# Fitting an antibody to 6-pyruvoyl tetrahydrobiopterin synthase

A glutamine, able both to donate and to accept hydrogen bonds, sits between a glycine and a serine in a polar loop of 6-pyruvoyl tetrahydrobiopterin synthase from Astigmata. This enzyme is the target, and the binder is an antibody Fv. All structures and binding outcomes here are computed predictions, not laboratory measurements.

Target sequence: MSTIKPLIYLTRIEKFSSAHRLFNQHYNDERKNVDTFGKCTNIHGHNYTLEVTIKGPVNERTGMVMNIVDLKKIIEDNVLNLLDHKYIDKDVEYFFDNGQSPVISTSENICIFIWQQIVKHLPNTVKLHCIKLHETDKNKVKYYGESV

Starting design: VH: QVQLQQSDAELVKPGASVKISCKASGYTFTEYALHWAKQKPEQGLEWIGYIDPEKDKTKYNEKFKGKATLTADKSSSTAYMQLNSLTSEDSAVYFCKRAGNAHWGQGTTLTVSS VL: DIQMTQSPASLSVSVGETVTITCRASENILYQLAWYQQKQGKSPQLLVYAASGLADGVPSRFSGSGSGTQYSLKINSLQSEDFGSYYCQHSYNTKRTFGGGTRLEIK

Predicted structure:
Amino acid sequence: MSTIKPLIYLTRIEKFSSAHRLFNQHYNDERKNVDTFGKCTNIHGHNYTLEVTIKGPVNERTGMVMNIVDLKKIIEDNVLNLLDHKYIDKDVEYFFDNGQSPVISTSENICIFIWQQIVKHLPNTVKLHCIKLHETDKNKVKYYGESV
Amino acid sequence: QVQLQQSDAELVKPGASVKISCKASGYTFTEYALHWAKQKPEQGLEWIGYIDPEKDKTKYNEKFKGKATLTADKSSSTAYMQLNSLTSEDSAVYFCKRAGNAHWGQGTTLTVSS
Amino acid sequence: DIQMTQSPASLSVSVGETVTITCRASENILYQLAWYQQKQGKSPQLLVYAASGLADGVPSRFSGSGSGTQYSLKINSLQSEDFGSYYCQHSYNTKRTFGGGTRLEIK
């Protein structure tokens, strides 16, 4: 049997729409929020584009890295159903608590949240490689699951 | 200035229920979640849960489901925690706390004694 | 559930010394950690949010640091009013767990 298998990257793209605002509840002075976040302290919405990239070897029996229907379902159940048509800061528990440590609904933190939701449900035959989140046509964030 | 004023200490018998209040002032009550915690001297702090007063949405630590019930009254800016089926293990100081950089309440001592 | 292991459980030090208290989480909590101070007979007070953000009114001798599963609270040049108990708490993934606490006694 060959010991060399090509490593394939597979990307699934989904779209969702959410409302949010940027607000740090640890600021005692309301002016600090406005100075930091400007107009984003008001509730507003984005049409997000989400790219989920997994990697793994091609399964010799199926010819696939992963069944794309299964990947679609993981994203729908664990990401889209939580975020689409939601006010993130009140409807999504990860962002709601306005808690002791701020999880502000920036594109960066939404991207990290999406990683956490997906990585828990992938089969052990593939690895989550990257979450790319487009907030607008010009504003994008990527997360590779890495820490500094 | 943010203040959370809790109800007075309670002495109750096993099996009873008690309702502890937390009256908020100095901020918009519906904009922040209100958390509750339990403190026994030898066991430190335990998180009980929170309530979002705007939506009446609650979240509980699994340990306290069935024991604690969190409610809020928007018109009086007051949160409540009811503790049911009291035992000596429920004897503790209970705190309310606003989310973010808010103050904690002063604490309410509950003593369950036969 | 995410477990928080706080150390040391108690510490006896002199005024002017530097103290470090640590918390270890059983999994990555992505900087979602707060530090509280509780003086005897009083309510807890927030010192640090988001692992390193200093709460308003907290002296600059306090600092928080860390990442992943390991976080620290440092007190430079300890003052007599710093005596009391210290707690970490994570807020990761809508759950909350306090560390076991550190009793800081001034020698």

Numbering runs sequentially along each chain rather than following an antibody scheme. Binder residues are marked heavy-chain or light-chain; all others belong to the target. The starting design is the first running best.

## Design 1

What does light-chain Thr94→His do in CDR-L3?

Result: It ranks lower and is dropped. Threonine rests against target Glu93. The variant cannot be placed reliably, so contacts do not explain the decline.

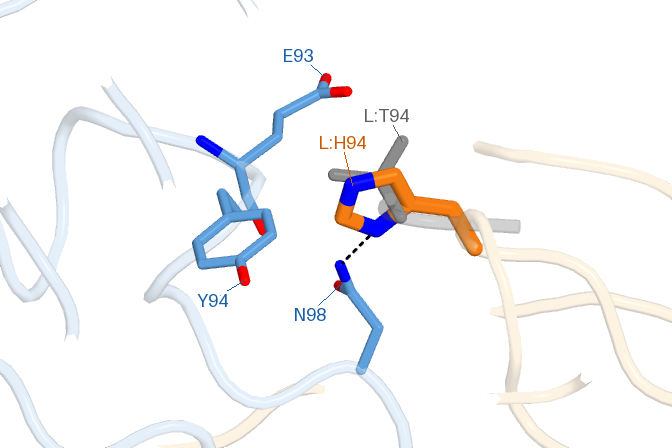
Light-chain Thr94→His with target Glu93, Tyr94 and Asn98, showing the old side chain in gray, the new in orange and the target in blue. Throughout, dashed lines are the polar contacts of just the one model drawn; a bond that most other predictions lack is treated as absent in the text.

## Design 2

How does heavy-chain Tyr32→Phe + light-chain Ser91→Gln fare?

Result: The pair is expected to hurt and is set aside. The CDR-H1 tyrosine lies against target Gln25, and the CDR-L3 serine grazes Ser101. Removing a ring hydroxyl while adding a longer amide leaves the pose uncertain, and neither mutation can be blamed alone.

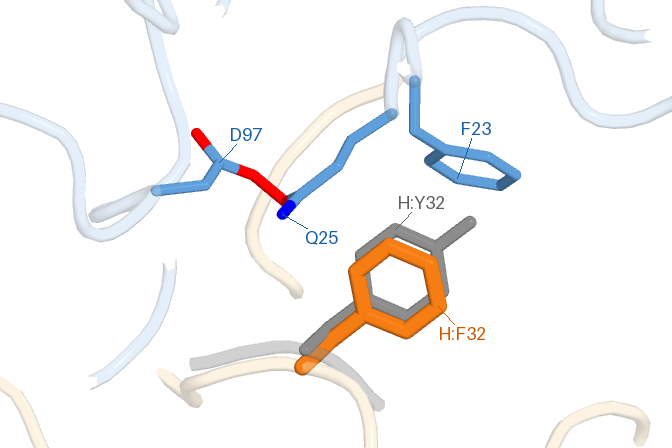
Heavy-chain Tyr32→Phe with target Phe23, Gln25 and Asp97.

## Design 3

What follows from light-chain Gln32→Ser + Tyr49→Ser + Asp56→Tyr + Thr94→Arg?

Result: This design is predicted to bind far more weakly and is discarded. In order, the original residues hydrogen-bond to target Tyr94, lie against His26 and Pro102, hydrogen-bond to Asn28, and touch Glu93. No dependable pose emerges, perhaps because so much of the light-chain surface changes at once.

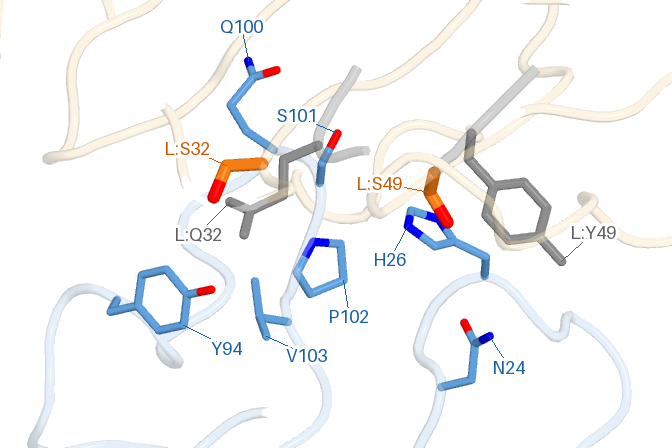
Light-chain Tyr49→Ser + Gln32→Ser with target residues including His26, Tyr94, Pro102 and Val103.

## Design 4

What happens with light-chain Arg96→Gly?

Result: It ranks about the same, so the running best stands. Glycine gives up a salt bridge to target Asp97 and only brushes Gln100, while light-chain Gln32 loses its bond to Tyr94. New hydrogen bonds may compensate: light-chain Gln89 reaches Gln100, and light-chain Ser91 reaches the Ser101 backbone.

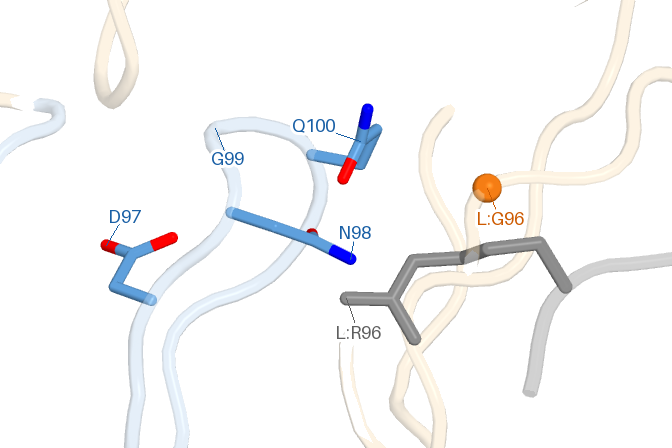
Light-chain Arg96→Gly with target Asp97 through Gln100.

## Design 5

How does heavy-chain Tyr50→Asn fare in CDR-H2?

Result: It ranks lower and is not kept. The aromatic ring lies against target Asp97. A small amide may fill that space less well, though the new pose is too uncertain to tell.

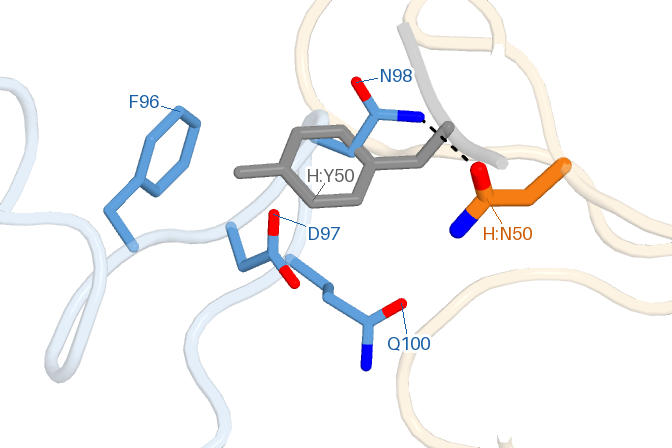
Heavy-chain Tyr50→Asn with target Phe96, Asp97, Asn98 and Gln100.

## Design 6

What does light-chain Arg96→Gln do?

Result: The variant is predicted to bind more weakly and is dropped. Neutral glutamine cannot keep the salt bridge to target Asp97, yet glycine loses it without penalty. Charge alone therefore seems an insufficient explanation, and no reliable pose offers another.

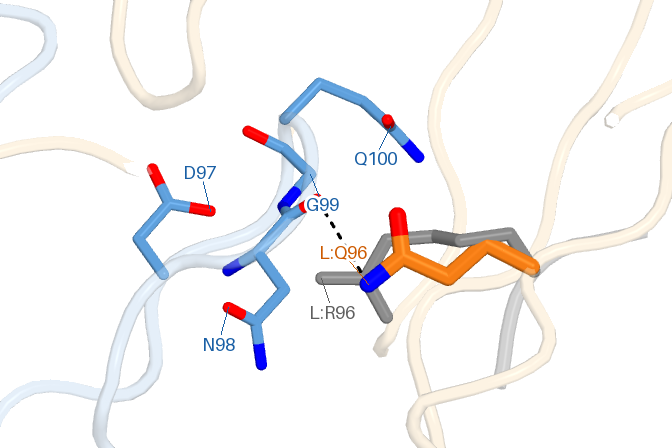
Light-chain Arg96→Gln with target Asp97 through Gln100.

## Design 7

What is the effect of heavy-chain Asp52→Leu?

Result: It is expected to hurt, and the starting design stays. This CDR-H2 aspartate forms a salt bridge with target Lys90 and touches Phe96. Leucine's placement is unresolved, but its inability to pair with lysine is a plausible cost.

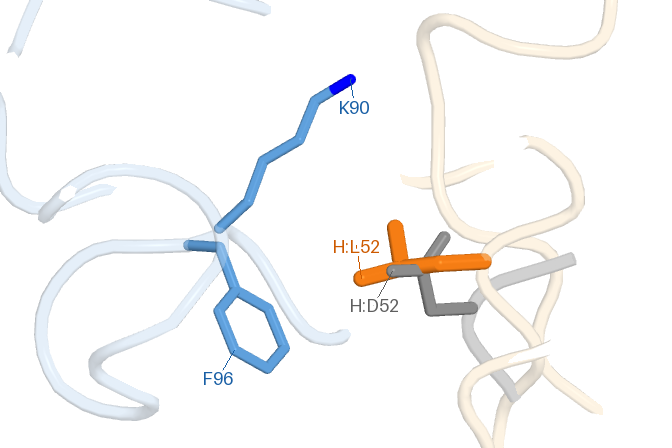
Heavy-chain Asp52→Leu with target Lys90 and Phe96.

## Design 8

How does heavy-chain Asp52→Arg + heavy-chain Ala99→Thr + light-chain Ala55→Gln + light-chain Ser91→Gln compare?

Result: It is predicted to bind more tightly and becomes the running best. Arginine trades the salt bridge with target Lys90 for a hydrogen bond to its backbone, still touching Phe96. The other positions go from little or no contact to hydrogen bonding: heavy-chain Thr99 with Asp97, light-chain Gln55 with His26, and light-chain Gln91 with the Gln100 backbone.

These gains seem to outweigh the salt bridges lost from heavy-chain Lys55 to Asp91 and from heavy-chain Lys59 to Glu93. No single mutation can claim the credit.

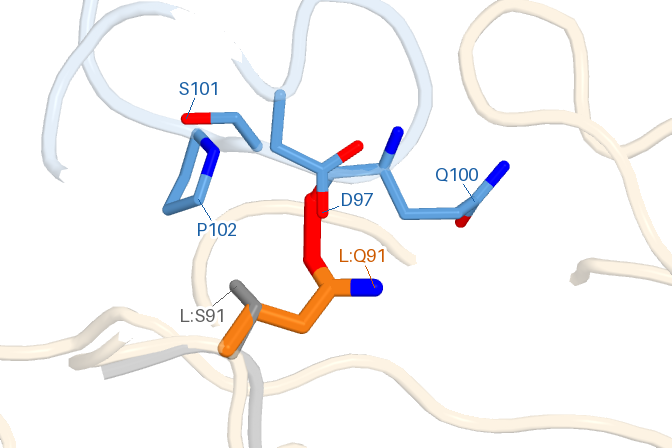
Light-chain Ser91→Gln with target Asp97, Gln100, Ser101 and Pro102.

## Design 9

What does light-chain Thr94→His do on this background?

Result: It ranks higher and is carried forward. Histidine rests against target Glu93, as threonine does. Elsewhere, heavy-chain His35 gains a hydrogen bond to Gln100, while heavy-chain Asn101 loses its bond to the Gln25 backbone. The same mutation ranks lower in Design 1, so its benefit depends on context and may be indirect.

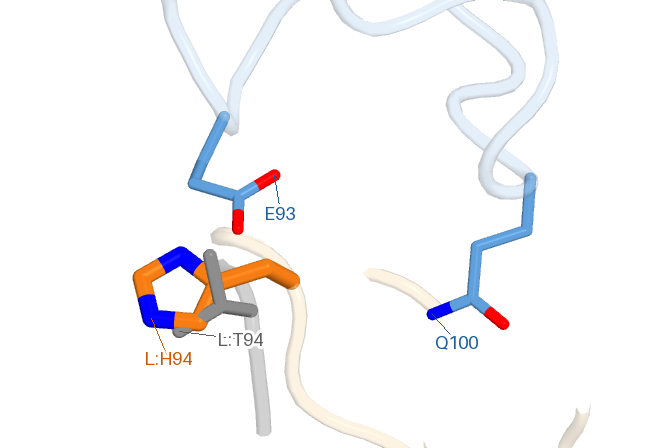
Light-chain Thr94→His with target Glu93 and Gln100.

## Design 10

What comes of heavy-chain Tyr50→Asn + light-chain Arg96→Gly?

Result: The pair is expected to help and joins the running best. Beforehand, tyrosine hydrogen-bonds to target Glu93 and arginine to the Gln100 backbone. Their replacements only skim the loop, but the pose shifts: heavy-chain His35 switches its hydrogen bond from Gln100 to Asp97, and heavy-chain Trp47 meets Gln100.

Smaller side chains may give the loop room to settle between the chains. Neither mutation improves the starting design alone.

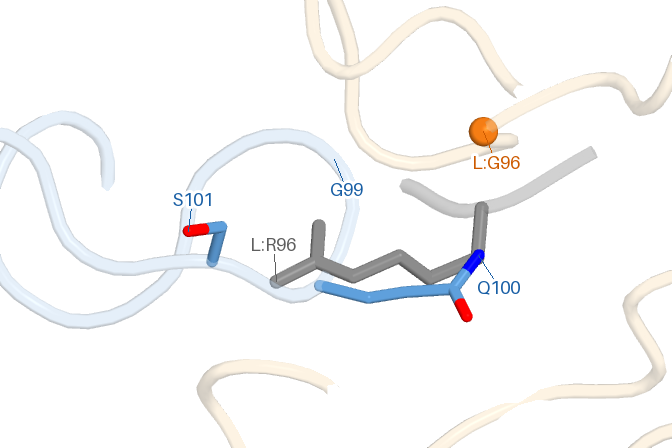
Light-chain Arg96→Gly with target Gly99, Gln100 and Ser101.

## Design 11

How does light-chain Gln91→Leu + His94→Glu fare?

Result: It ranks lower and is set aside. Leucine keeps glutamine's backbone hydrogen bond to target Asn98 and its contact with Gly99, but loses Ser101. Glutamate's backbone bonds to Gln100, which histidine only grazes, while heavy-chain Asn101 and light-chain Lys95 lose their bonds to that residue. This suggests a looser fit around the loop.

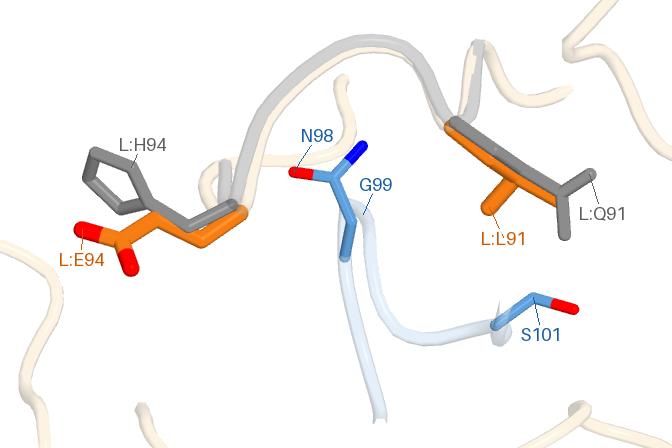
Light-chain Gln91→Leu + His94→Glu with target Asn98, Gly99 and Ser101.

## Design 12

What happens with heavy-chain Arg52→Ser?

Result: The variant is predicted to bind far more weakly, so arginine stays. Serine hydrogen-bonds to target Asn98 instead of reaching Lys90 and Phe96. The pose moves, and heavy-chain His35 loses Asp97. Together with the leucine outcome, this suggests the position favors a polar link to Lys90, which both aspartate and arginine supply.

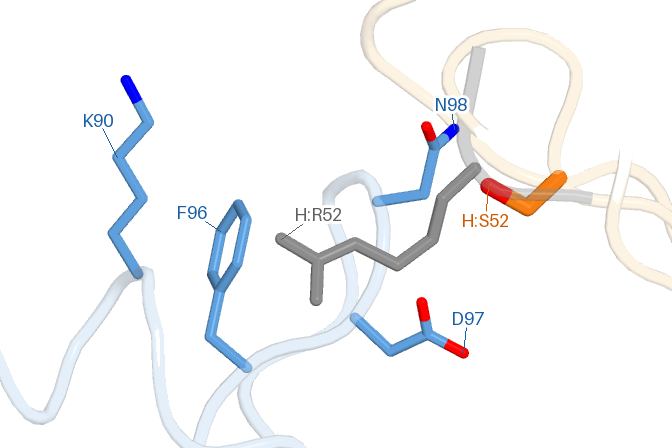
Heavy-chain Arg52→Ser with target Lys90, Phe96, Asp97 and Asn98.

## Design 13

What does heavy-chain Glu31→Phe do in CDR-H1?

Result: It ranks far lower and is discarded. Glutamate only brushes target Phe96, and the aromatic variant has no trustworthy pose. The contacts do not account for so large a fall.

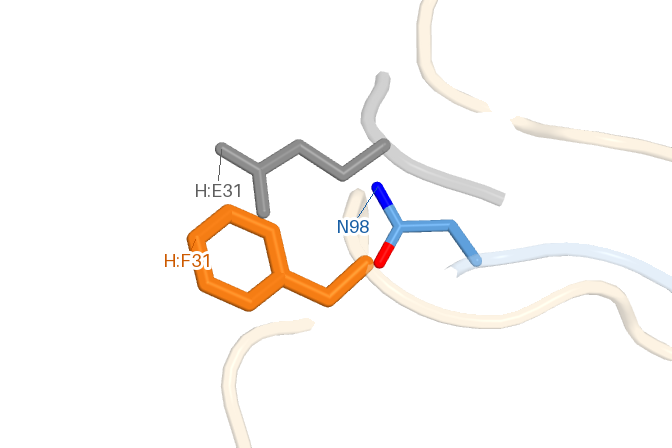
Heavy-chain Glu31→Phe with target Asn98.

## Design 14

What is the effect of light-chain Tyr92→Asp?

Result: It is expected to hurt greatly and is dropped. Tyrosine bonds to target Asn98 through its backbone, which aspartate could also do. The ring may support the shape of CDR-L3, or the added charge may be unwelcome; the uncertain pose cannot settle this.

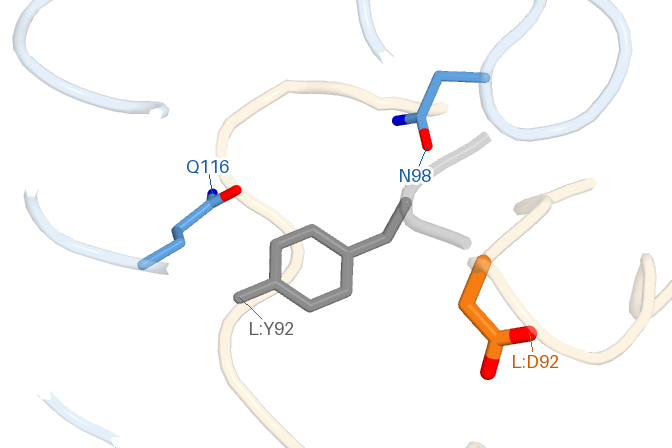
Light-chain Tyr92→Asp, laid onto the earlier design's pose, with target Asn98 and Gln116.

## Design 15

How does heavy-chain Glu31→Leu + heavy-chain Tyr32→Asp + heavy-chain Gly100→Ala + light-chain Asn93→Val compare?

Result: It ranks far lower, leaving the running best unchanged. The original CDR-H1 residues make only glancing contacts, whereas the glycine and asparagine bond backbone to backbone with target Gln100 and Gly99, respectively. Alanine's methyl or valine's branching could disturb this close approach, but the new contacts are unresolved.

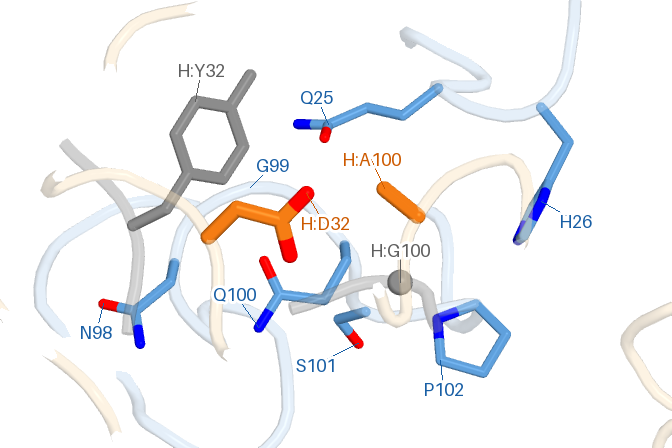
Heavy-chain Gly100→Ala + Tyr32→Asp with target Gln25, His26 and Asn98 through Ser101.

## Design 16

What follows from heavy-chain Gly100→Arg + light-chain Tyr31→Ile?

Result: The pair is predicted to bind far more weakly and is not kept. The CDR-H3 glycine bonds to the backbone of target Gln100, while the tyrosine just reaches Val148. The variant cannot be positioned reliably. The glycine's site may lack room for a side chain, although neither of its replacements is tested alone.

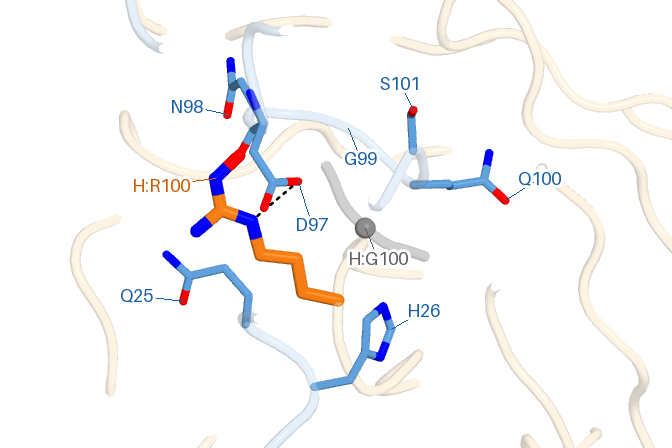
Heavy-chain Gly100→Arg with target Gln25, His26 and Asp97 through Ser101.

## What this target wants

Design 10 is the overall best, ranking far higher than the start, with a moderately confident predicted interface. It carries heavy-chain Tyr50→Asn + Asp52→Arg + Ala99→Thr and light-chain Ala55→Gln + Ser91→Gln + Thr94→His + Arg96→Gly.

Final design: VH: QVQLQQSDAELVKPGASVKISCKASGYTFTEYALHWAKQKPEQGLEWIGNIRPEKDKTKYNEKFKGKATLTADKSSSTAYMQLNSLTSEDSAVYFCKRTGNAHWGQGTTLTVSS VL: DIQMTQSPASLSVSVGETVTITCRASENILYQLAWYQQKQGKSPQLLVYAASGLQDGVPSRFSGSGSGTQYSLKINSLQSEDFGSYYCQHQYNHKGTFGGGTRLEIK

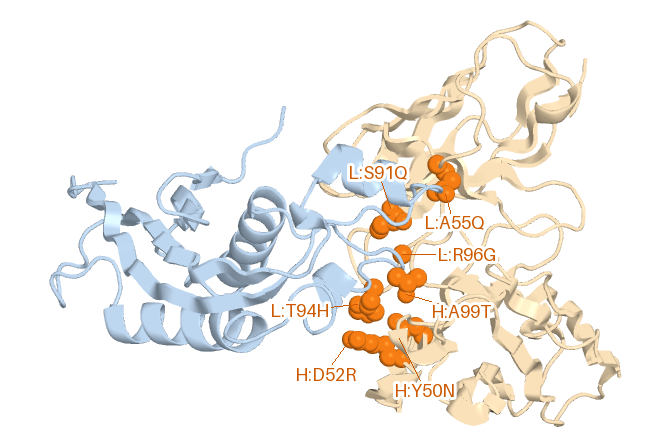
The final complex, with the target pale blue, the binder pale orange and side chains that differ from the start as orange spheres.

The predictions favor hydrogen bonds around the target loop from Asp97 to Ser101. Polar heavy-chain His35 and heavy-chain Thr99 engage Asp97, while heavy-chain Gly100 and the CDR-L3 backbone meet Asn98 through Gln100. Small residues at heavy-chain 50 and light-chain 96 appear to suit this arrangement when introduced together.

On the flanks, the predictions favor a long, polar arginine at heavy-chain 52 reaching Lys90 and Phe96, alongside a salt bridge from heavy-chain Glu54 to Lys90. Light-chain Tyr49 and light-chain Gln55 offer His26 a ring and an amide.

They disfavor leucine or serine at heavy-chain 52, phenylalanine at heavy-chain 31, aspartate at light-chain 92, and combinations that replace heavy-chain Gly100.